Q: What is the target?

A: A ferritin-like domain-containing protein, or possibly one domain of it. The site is largely helical, mixing hydrophobic patches with charged side chains.

Q: Here is the target: MSNKNEIIKSLQFLVTNLSQAADLHAMQSRIFASQGFSKLAEKYKEHAAEEREFVVKFMDRILDLGGELKLESKEGDKVYKDAVEFIKADFEVSKNGLCEVATFVENAKADYIRMIC

And the starting 85-residue minibinder: SSSSLGSGDLEELIERENKKKMKEIKKEAKKAIKLTKEFDPFEKELLELIIDFVIKRLSEAGSAFAQWLAEAVQKYPEYFEEILN

In silico complex, binder last:
């Protein structure tokens, strides 16, 4: 393990931001349901649950490295009424996450990932 | 001319292309992780977990767009009539 503290910091960033993203997706699910998009609402309910599963996995990796879990505050993500605006914003957040992973593996020939960024 | 493509057909096409693209991205990323000599086995497993997570998030966005389009076409067919006919 060549940079344990940097890895712990990156994992904590994911835990903090993905935890709020799951809460945001649960909120967007209810907004979409109120707009009559019942299948979209169910899809975001499932997305939130799956994201919380990843949060647990990231927490476990922090603990495996001997790190401490932190309950951090962060600026709240924007909640959208318009479905298209939300989907576009949510895609940008996901794309930015992929670009951060590409930075981790810059010598790993992940050129297709970098082209998205 | 093929004017019978419905909202369910469009959703299925978008979902299929989304899955194909996500599979390709995941394959290339994991291949690159396996080929590098800079990371130990724990770091490689961690990066594979992160790749699975990011690919899931991108797939969610693509899948959400397809589902929104399918439902929007059903609710507001007049806005999509020329595109789908």
């Amino acid at each position: 393990m060549s940079n344990k503290n940097e890895i712990i910091k990156s994992l904590q960033f994911l835990v903090t931001n993905l935890s709020q993203a799951a809460d945001l997706h649960a909120m967007q699910s209810r907004i979409f349901a109120s707009q009559g998009f019942s299948k979209l609402a169910e899809k975001y309910k499932e997305h939130a649950a799956e994201e919380r599963e990843f949060v647990v996995k990231f927490m476990d990796r922090i603990l495996d490295l001997g790190g401490e879990l932190k309950l951090e505050s962060k600026e709240g993500d924007k909640v959208y009424k318009d479905a298209v605006e939300f989907i576009k914003a949510d895609f940008e957040v996901s794309k930015n996450g992929l670009c951060e992973v590409a930075t981790f593996v810059e010598n790993a020939k992940a050129d297709y990932i970098r082209m998205i960024c | 001319s093929s004017s019978s493509l419905g909202s369910g057909d469009l959703e299925e096409l978008i979902e299929r292309e989304n899955k194909k693209k996500m599979k390709e991205i995941k394959k290339e990323a994991k291949k690159a992780i396996k080929l590098t000599k800079e990371f130990d086995p724990f770091e490689k497993e961690l990066l594979e977990l992160i790749i699975d997570f990011v690919i899931k998030r991108l797939s969610e966005a693509g899948s959400a767009f397809a589902q929104w389009l399918a439902e929007a076409v059903q609710k507001y067919p007049e806005y999509f009539e020329e595109i789908l006919n």

What are the comparisons based on?

A: Every structure and binding outcome here is predicted, with no measurement behind it. Each design makes substitutions in the incumbent, the best binder so far, and is compared with it.

Q: With arginine in place of Glu60 and glutamine in place of Ala64, is the predicted binder stronger or weaker?

A: Weaker. Binder Glu60 lies against target His47, near Glu50 and Glu51, while binder Ala64 meets target Tyr44. Arginine might suit those acids and glutamine might crowd the tyrosine, but no reliable pose emerges to show either.

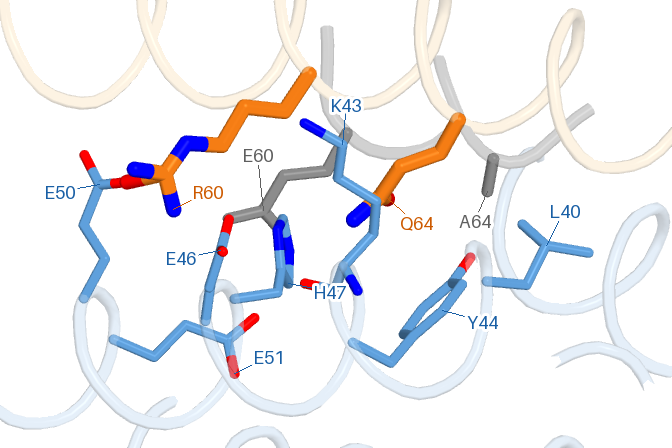
Arginine and glutamine at binder positions 60 and 64 near target Tyr44, His47, Glu50 and Glu51, with old side chains gray, new ones orange and target residues blue. Dashes in these pictures mark polar contacts in a single prediction; the text follows the consensus of the predictions, so the two can differ.

Q: Is the target bound less tightly with tyrosine in place of Phe53 and glutamine in place of Glu60?

A: No, more tightly in the prediction, so this becomes the incumbent. Tyrosine keeps target Leu18, Phe54 and Phe58 and adds Leu14. Glutamine hydrogen-bonds to target Glu50 and the His47 backbone, plausibly relieving charge repulsion. Either substitution could be responsible.

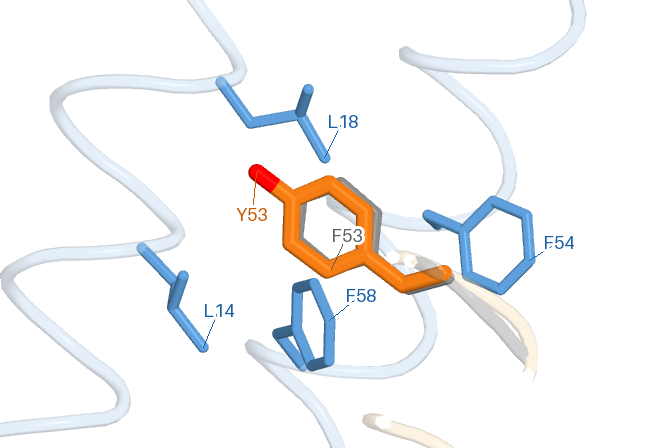
Tyrosine in place of Phe53, among target Leu14, Leu18, Phe54 and Phe58.

Q: Is leucine in place of Ala29, with tyrosine in place of Phe65, expected to enhance affinity, reduce it or be neutral?

A: To enhance it, and both carry forward. Position 29 shifts from target Ile113 to Tyr112, while either ring at 65 only grazes target Ile87. Leucine may bury more surface, though these contacts explain little.

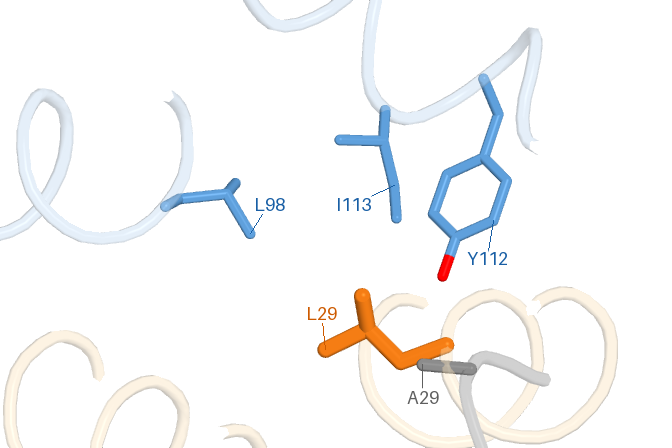
Leucine in place of Ala29, near target Leu98, Tyr112 and Ile113.

Q: With threonine in place of Ile25 and glutamate in place of Lys56, how does modelled binding compare?

A: It is far worse. Threonine rests more fully on target Tyr112, but lysine's salt bridge to target Glu50 gives way to neighbouring negative charges, the likelier cause.

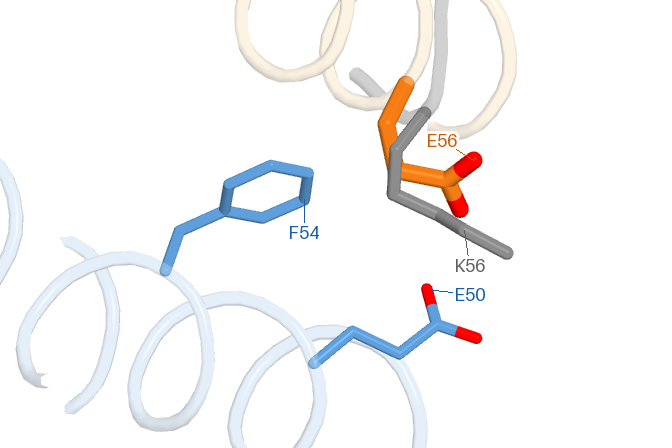
Glutamate in place of Lys56, beside target Glu50 and Phe54.

Q: Do threonine in place of Arg57 and phenylalanine in place of Ala64 undermine the incumbent's predicted binding?

A: Yes, severely, and the pose becomes uncertain. Threonine cannot reproduce arginine's salt bridges to target Glu51 and Asp90, and phenylalanine may not fit where alanine meets target Tyr44 and Ile87.

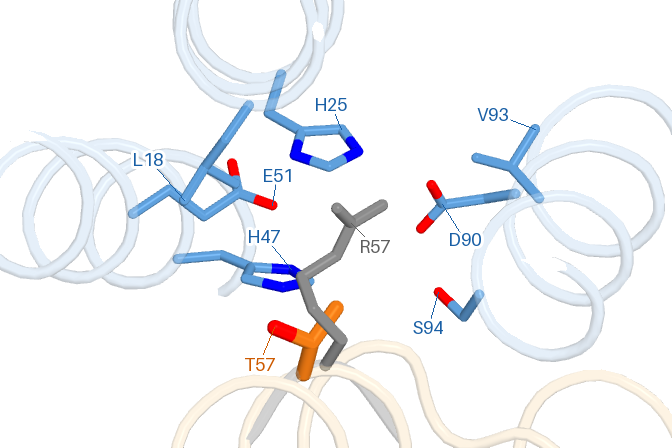
Threonine in place of Arg57, near target Glu51, Asp90 and Ser94.

Q: Do leucine in place of Lys21 and phenylalanine in place of Leu46 give a stronger or weaker predicted binder?

A: A stronger one, the new incumbent. Lysine has no lasting partner, whereas leucine reaches target Tyr112, as do binder Ile25 and, through a backbone hydrogen bond, Glu24. Position 46 keeps target Leu11 and trades Arg61 for Ile7 and Ser10. Both substitutions may improve hydrophobic packing.

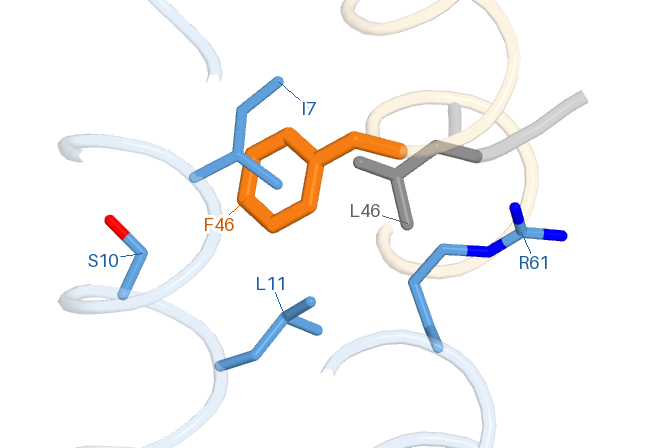
Phenylalanine in place of Leu46, near target Ile7, Ser10, Leu11 and Arg61.

Q: Is the target held less tightly with glutamate in place of Gln60 and glycine in place of Ser63?

A: Yes, far less tightly by prediction, with no dependable pose. Negative charge probably clashes again with target Glu50 and Glu51. Glycine also lacks serine's hydroxyl for bonding to target Lys43 and may loosen the helix.

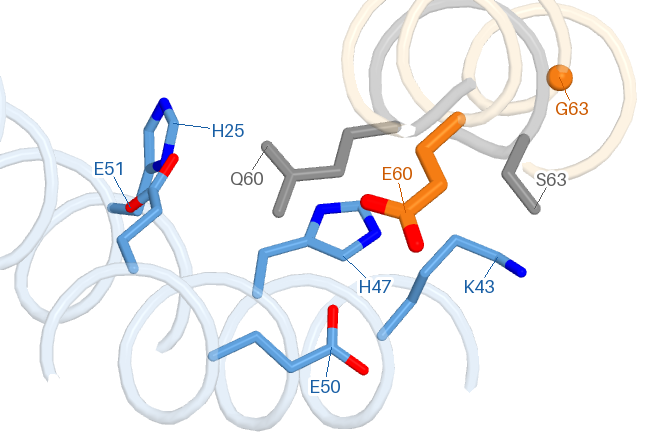
Glutamate and glycine at binder positions 60 and 63, near target Lys43, His47, Glu50 and Glu51.

Q: How would you classify asparagine in place of Glu28 with threonine in place of Glu43?

A: Affinity-reducing, as computed. Asparagine settles against target Tyr112, which glutamate only brushes, and threonine keeps a hydrogen bond to target Asn3 while reaching Phe104. The cost may lie elsewhere: binder Glu24 loses its backbone bond, and binder Ala32 and Leu47 leave target Val105.

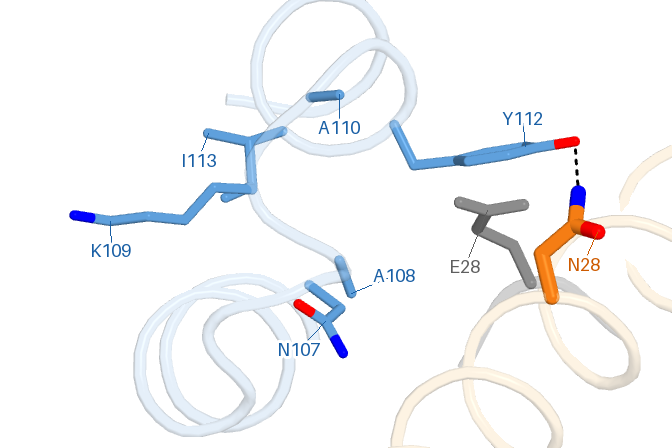
Asparagine in place of Glu28, near target Asn107, Ala110, Tyr112 and Ile113.

Q: With lysines in place of Tyr53 and Val54, how does predicted binding compare?

A: It is far worse. Position 53 loses target Leu14, while 54 adds target Val101 to Gly97 and Leu98. Most contacts persist, so the penalty probably comes from burying charges in hydrophobic surroundings.

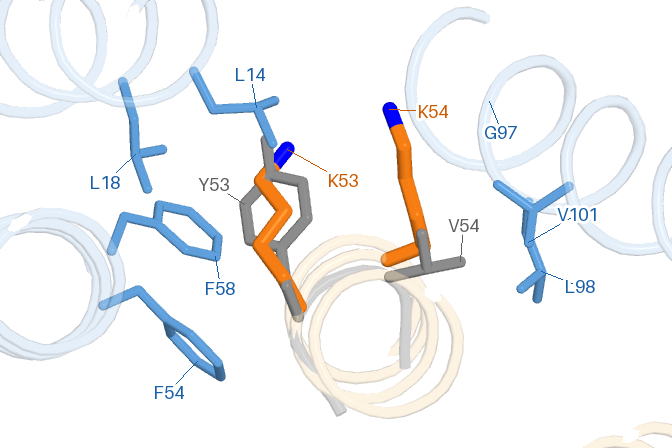
Lysines in place of Tyr53 and Val54, near target Leu18, Phe54, Phe58 and Leu98.

Q: Do tryptophan in place of Glu28 and proline in place of Tyr53 undermine the incumbent?

A: Yes, predicted binding falls sharply, without a trustworthy pose. Glutamate only skims the target, but proline removes a well-packed ring and probably distorts the binder's second helix.

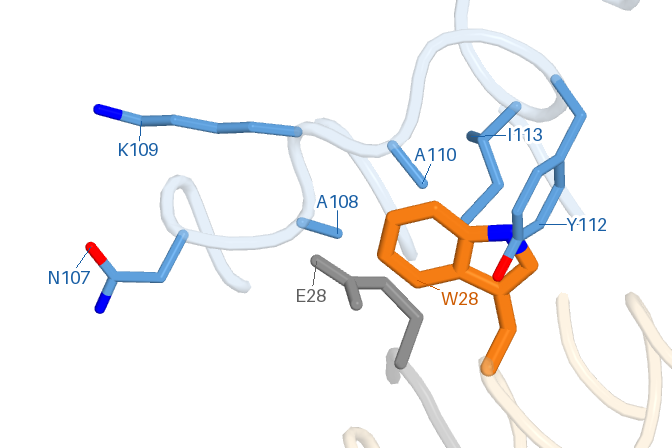
Tryptophan in place of Glu28, laid onto the incumbent's pose near target Asn107, Tyr112 and Ile113.

Q: Is the modelled binder stronger or weaker with isoleucine in place of Leu29 and methionine in place of Leu58?

A: Much weaker. Position 29, now on target Val101 and Ala102 in the incumbent, moves to Ile113. Methionine exchanges target Leu98 for Phe91 and Lys95. Binder Glu24 and Ala32 also lose contacts, suggesting that shape matters even among hydrophobic residues.

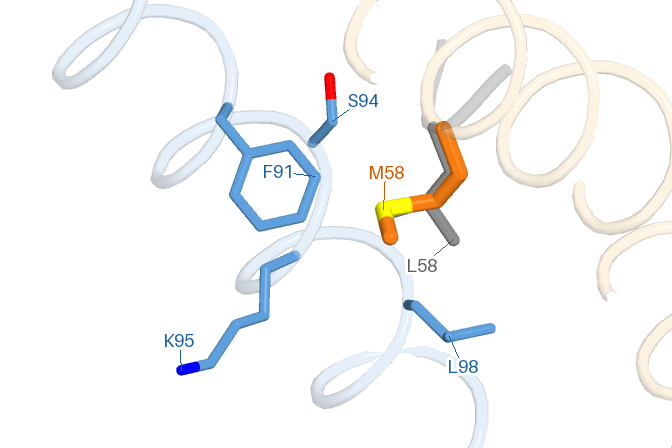
Methionine in place of Leu58, near target Phe91, Ser94, Lys95 and Leu98.

Q: Does predicted binding loosen with tyrosine in place of Leu49 and lysine in place of Arg57?

A: Yes, greatly. Tyrosine keeps target Lys57 but loses Phe54 and Phe58. The new lysine bridges to target Glu51, without arginine's links to Asp90 and Ser94, so positive charge alone may not suffice.

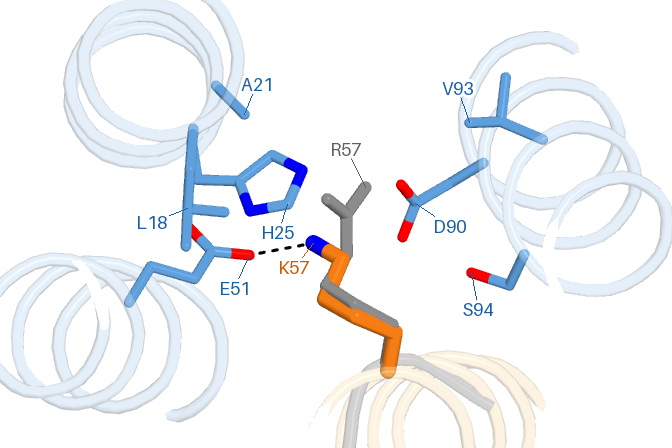
Lysine in place of Arg57, near target Glu51, Asp90 and Ser94.

Q: How would you classify asparagine in place of Arg57 with aspartate in place of Glu71?

A: Strongly affinity-reducing in the prediction, with the pose unresolved. Asparagine cannot form arginine's salt bridges, and aspartate may be too short for glutamate's hydrogen bonds to the backbone of target Ser38, Lys39 and Leu40.

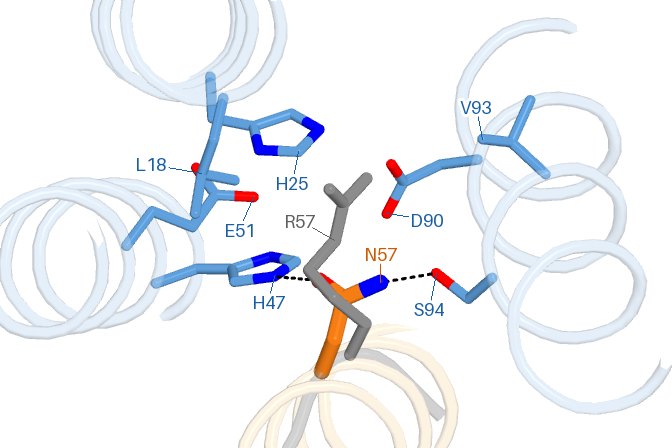
Asparagine in place of Arg57, near target His47, Glu51 and Asp90.

Q: With isoleucine in place of Phe39 and asparagine in place of Ile51, how does computed binding compare?

A: It is far worse, and no convincing pose appears. Isoleucine may not replace the ring against target Phe104 and Val105. Binder Ile51 hardly meets target Val101, so the interface says little about its role.

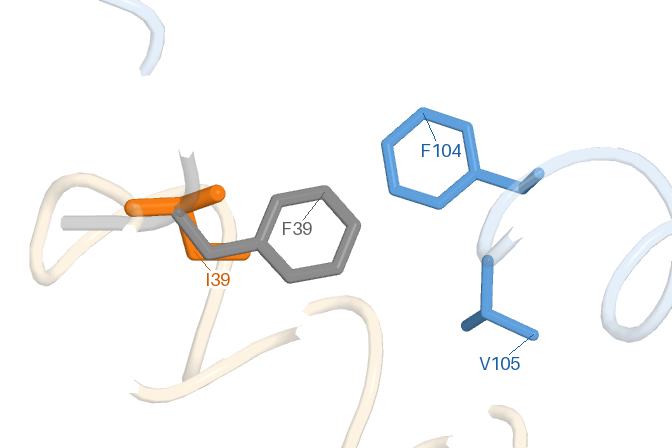
Isoleucine in place of Phe39, laid onto the incumbent's pose beside target Phe104 and Val105.

Q: Do phenylalanine in place of Leu58 and tyrosine in place of Ala61 undermine predicted binding?

A: Yes, badly. Leucine sits against target Ser94 and Leu98, and alanine against target Phe91. The rings may overfill that space, though the pose is too uncertain to tell.

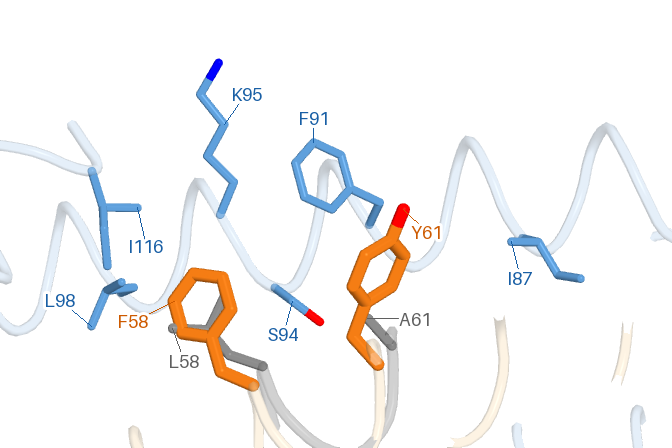
Phenylalanine and tyrosine at binder positions 58 and 61, near target Phe91, Ser94 and Leu98.

Q: Do lysine in place of Thr36 and isoleucine in place of Leu49 make a stronger or weaker binder?

A: Neither; predicted binding is about the same, and the incumbent stays. Position 36 loses only a glancing contact with target Val105. Isoleucine keeps target Phe58 and trades Phe54 and Lys57 for Arg61, perhaps an even exchange.

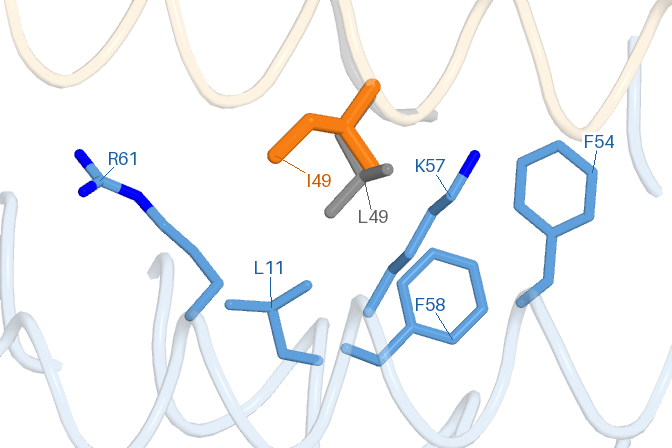
Isoleucine in place of Leu49, near target Phe54, Lys57, Phe58 and Arg61.

Q: Is the target bound less tightly with lysine in place of Arg57 and glycine in place of Ser63?

A: Yes, far less tightly as modelled. Lysine again misses target Asp90 and Ser94, and glycine forfeits the hydrogen bond to target Lys43. Their separate costs are unknown.

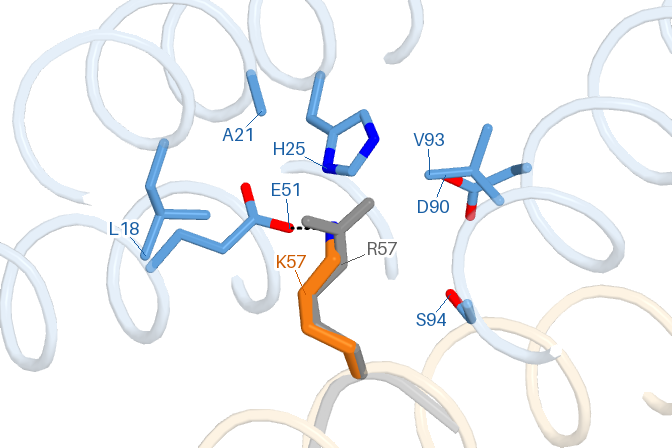
Lysine in place of Arg57, with target His25, Glu51, Asp90 and Ser94.

Q: Which design is best overall?

A: The one carrying Leu21, Leu29, Phe46, Tyr53, Gln60 and Tyr65. It is predicted to bind far better than the start, with a confidently modelled interface: SSSSLGSGDLEELIERENKKLMKEIKKELKKAIKLTKEFDPFEKEFLELIIDYVIKRLSQAGSAYAQWLAEAVQKYPEYFEEILN

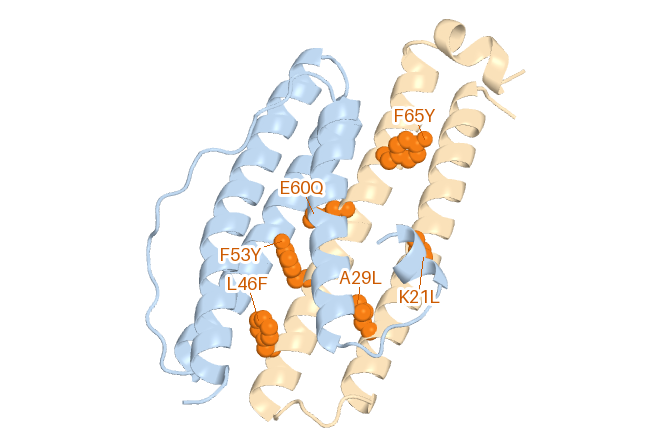
The final complex, with the target pale blue, the binder pale orange and side chains changed from the start as orange spheres.

Q: What does this target want from a binder?

A: Since substitutions come in pairs, individual roles are inferred. The predictions favor binder Lys56, Arg57 and neutral Gln60 at the acidic patch of target Glu50, Glu51 and Asp90. They favor aromatics at binder positions 39, 46 and 53, leucines at 21, 29 and 58, and small residues at 61 and 64. Binder Ser63 and Glu71 supply hydrogen bonds, Val54 and Trp68 add hydrophobic packing, and position 49 appears to accept leucine or isoleucine.

They disfavor acids at binder positions 56 or 60, replacing Arg57 even with lysine, buried charge at 53 and 54, bulky rings at 58, 61 or 64, and proline or glycine within the second helix.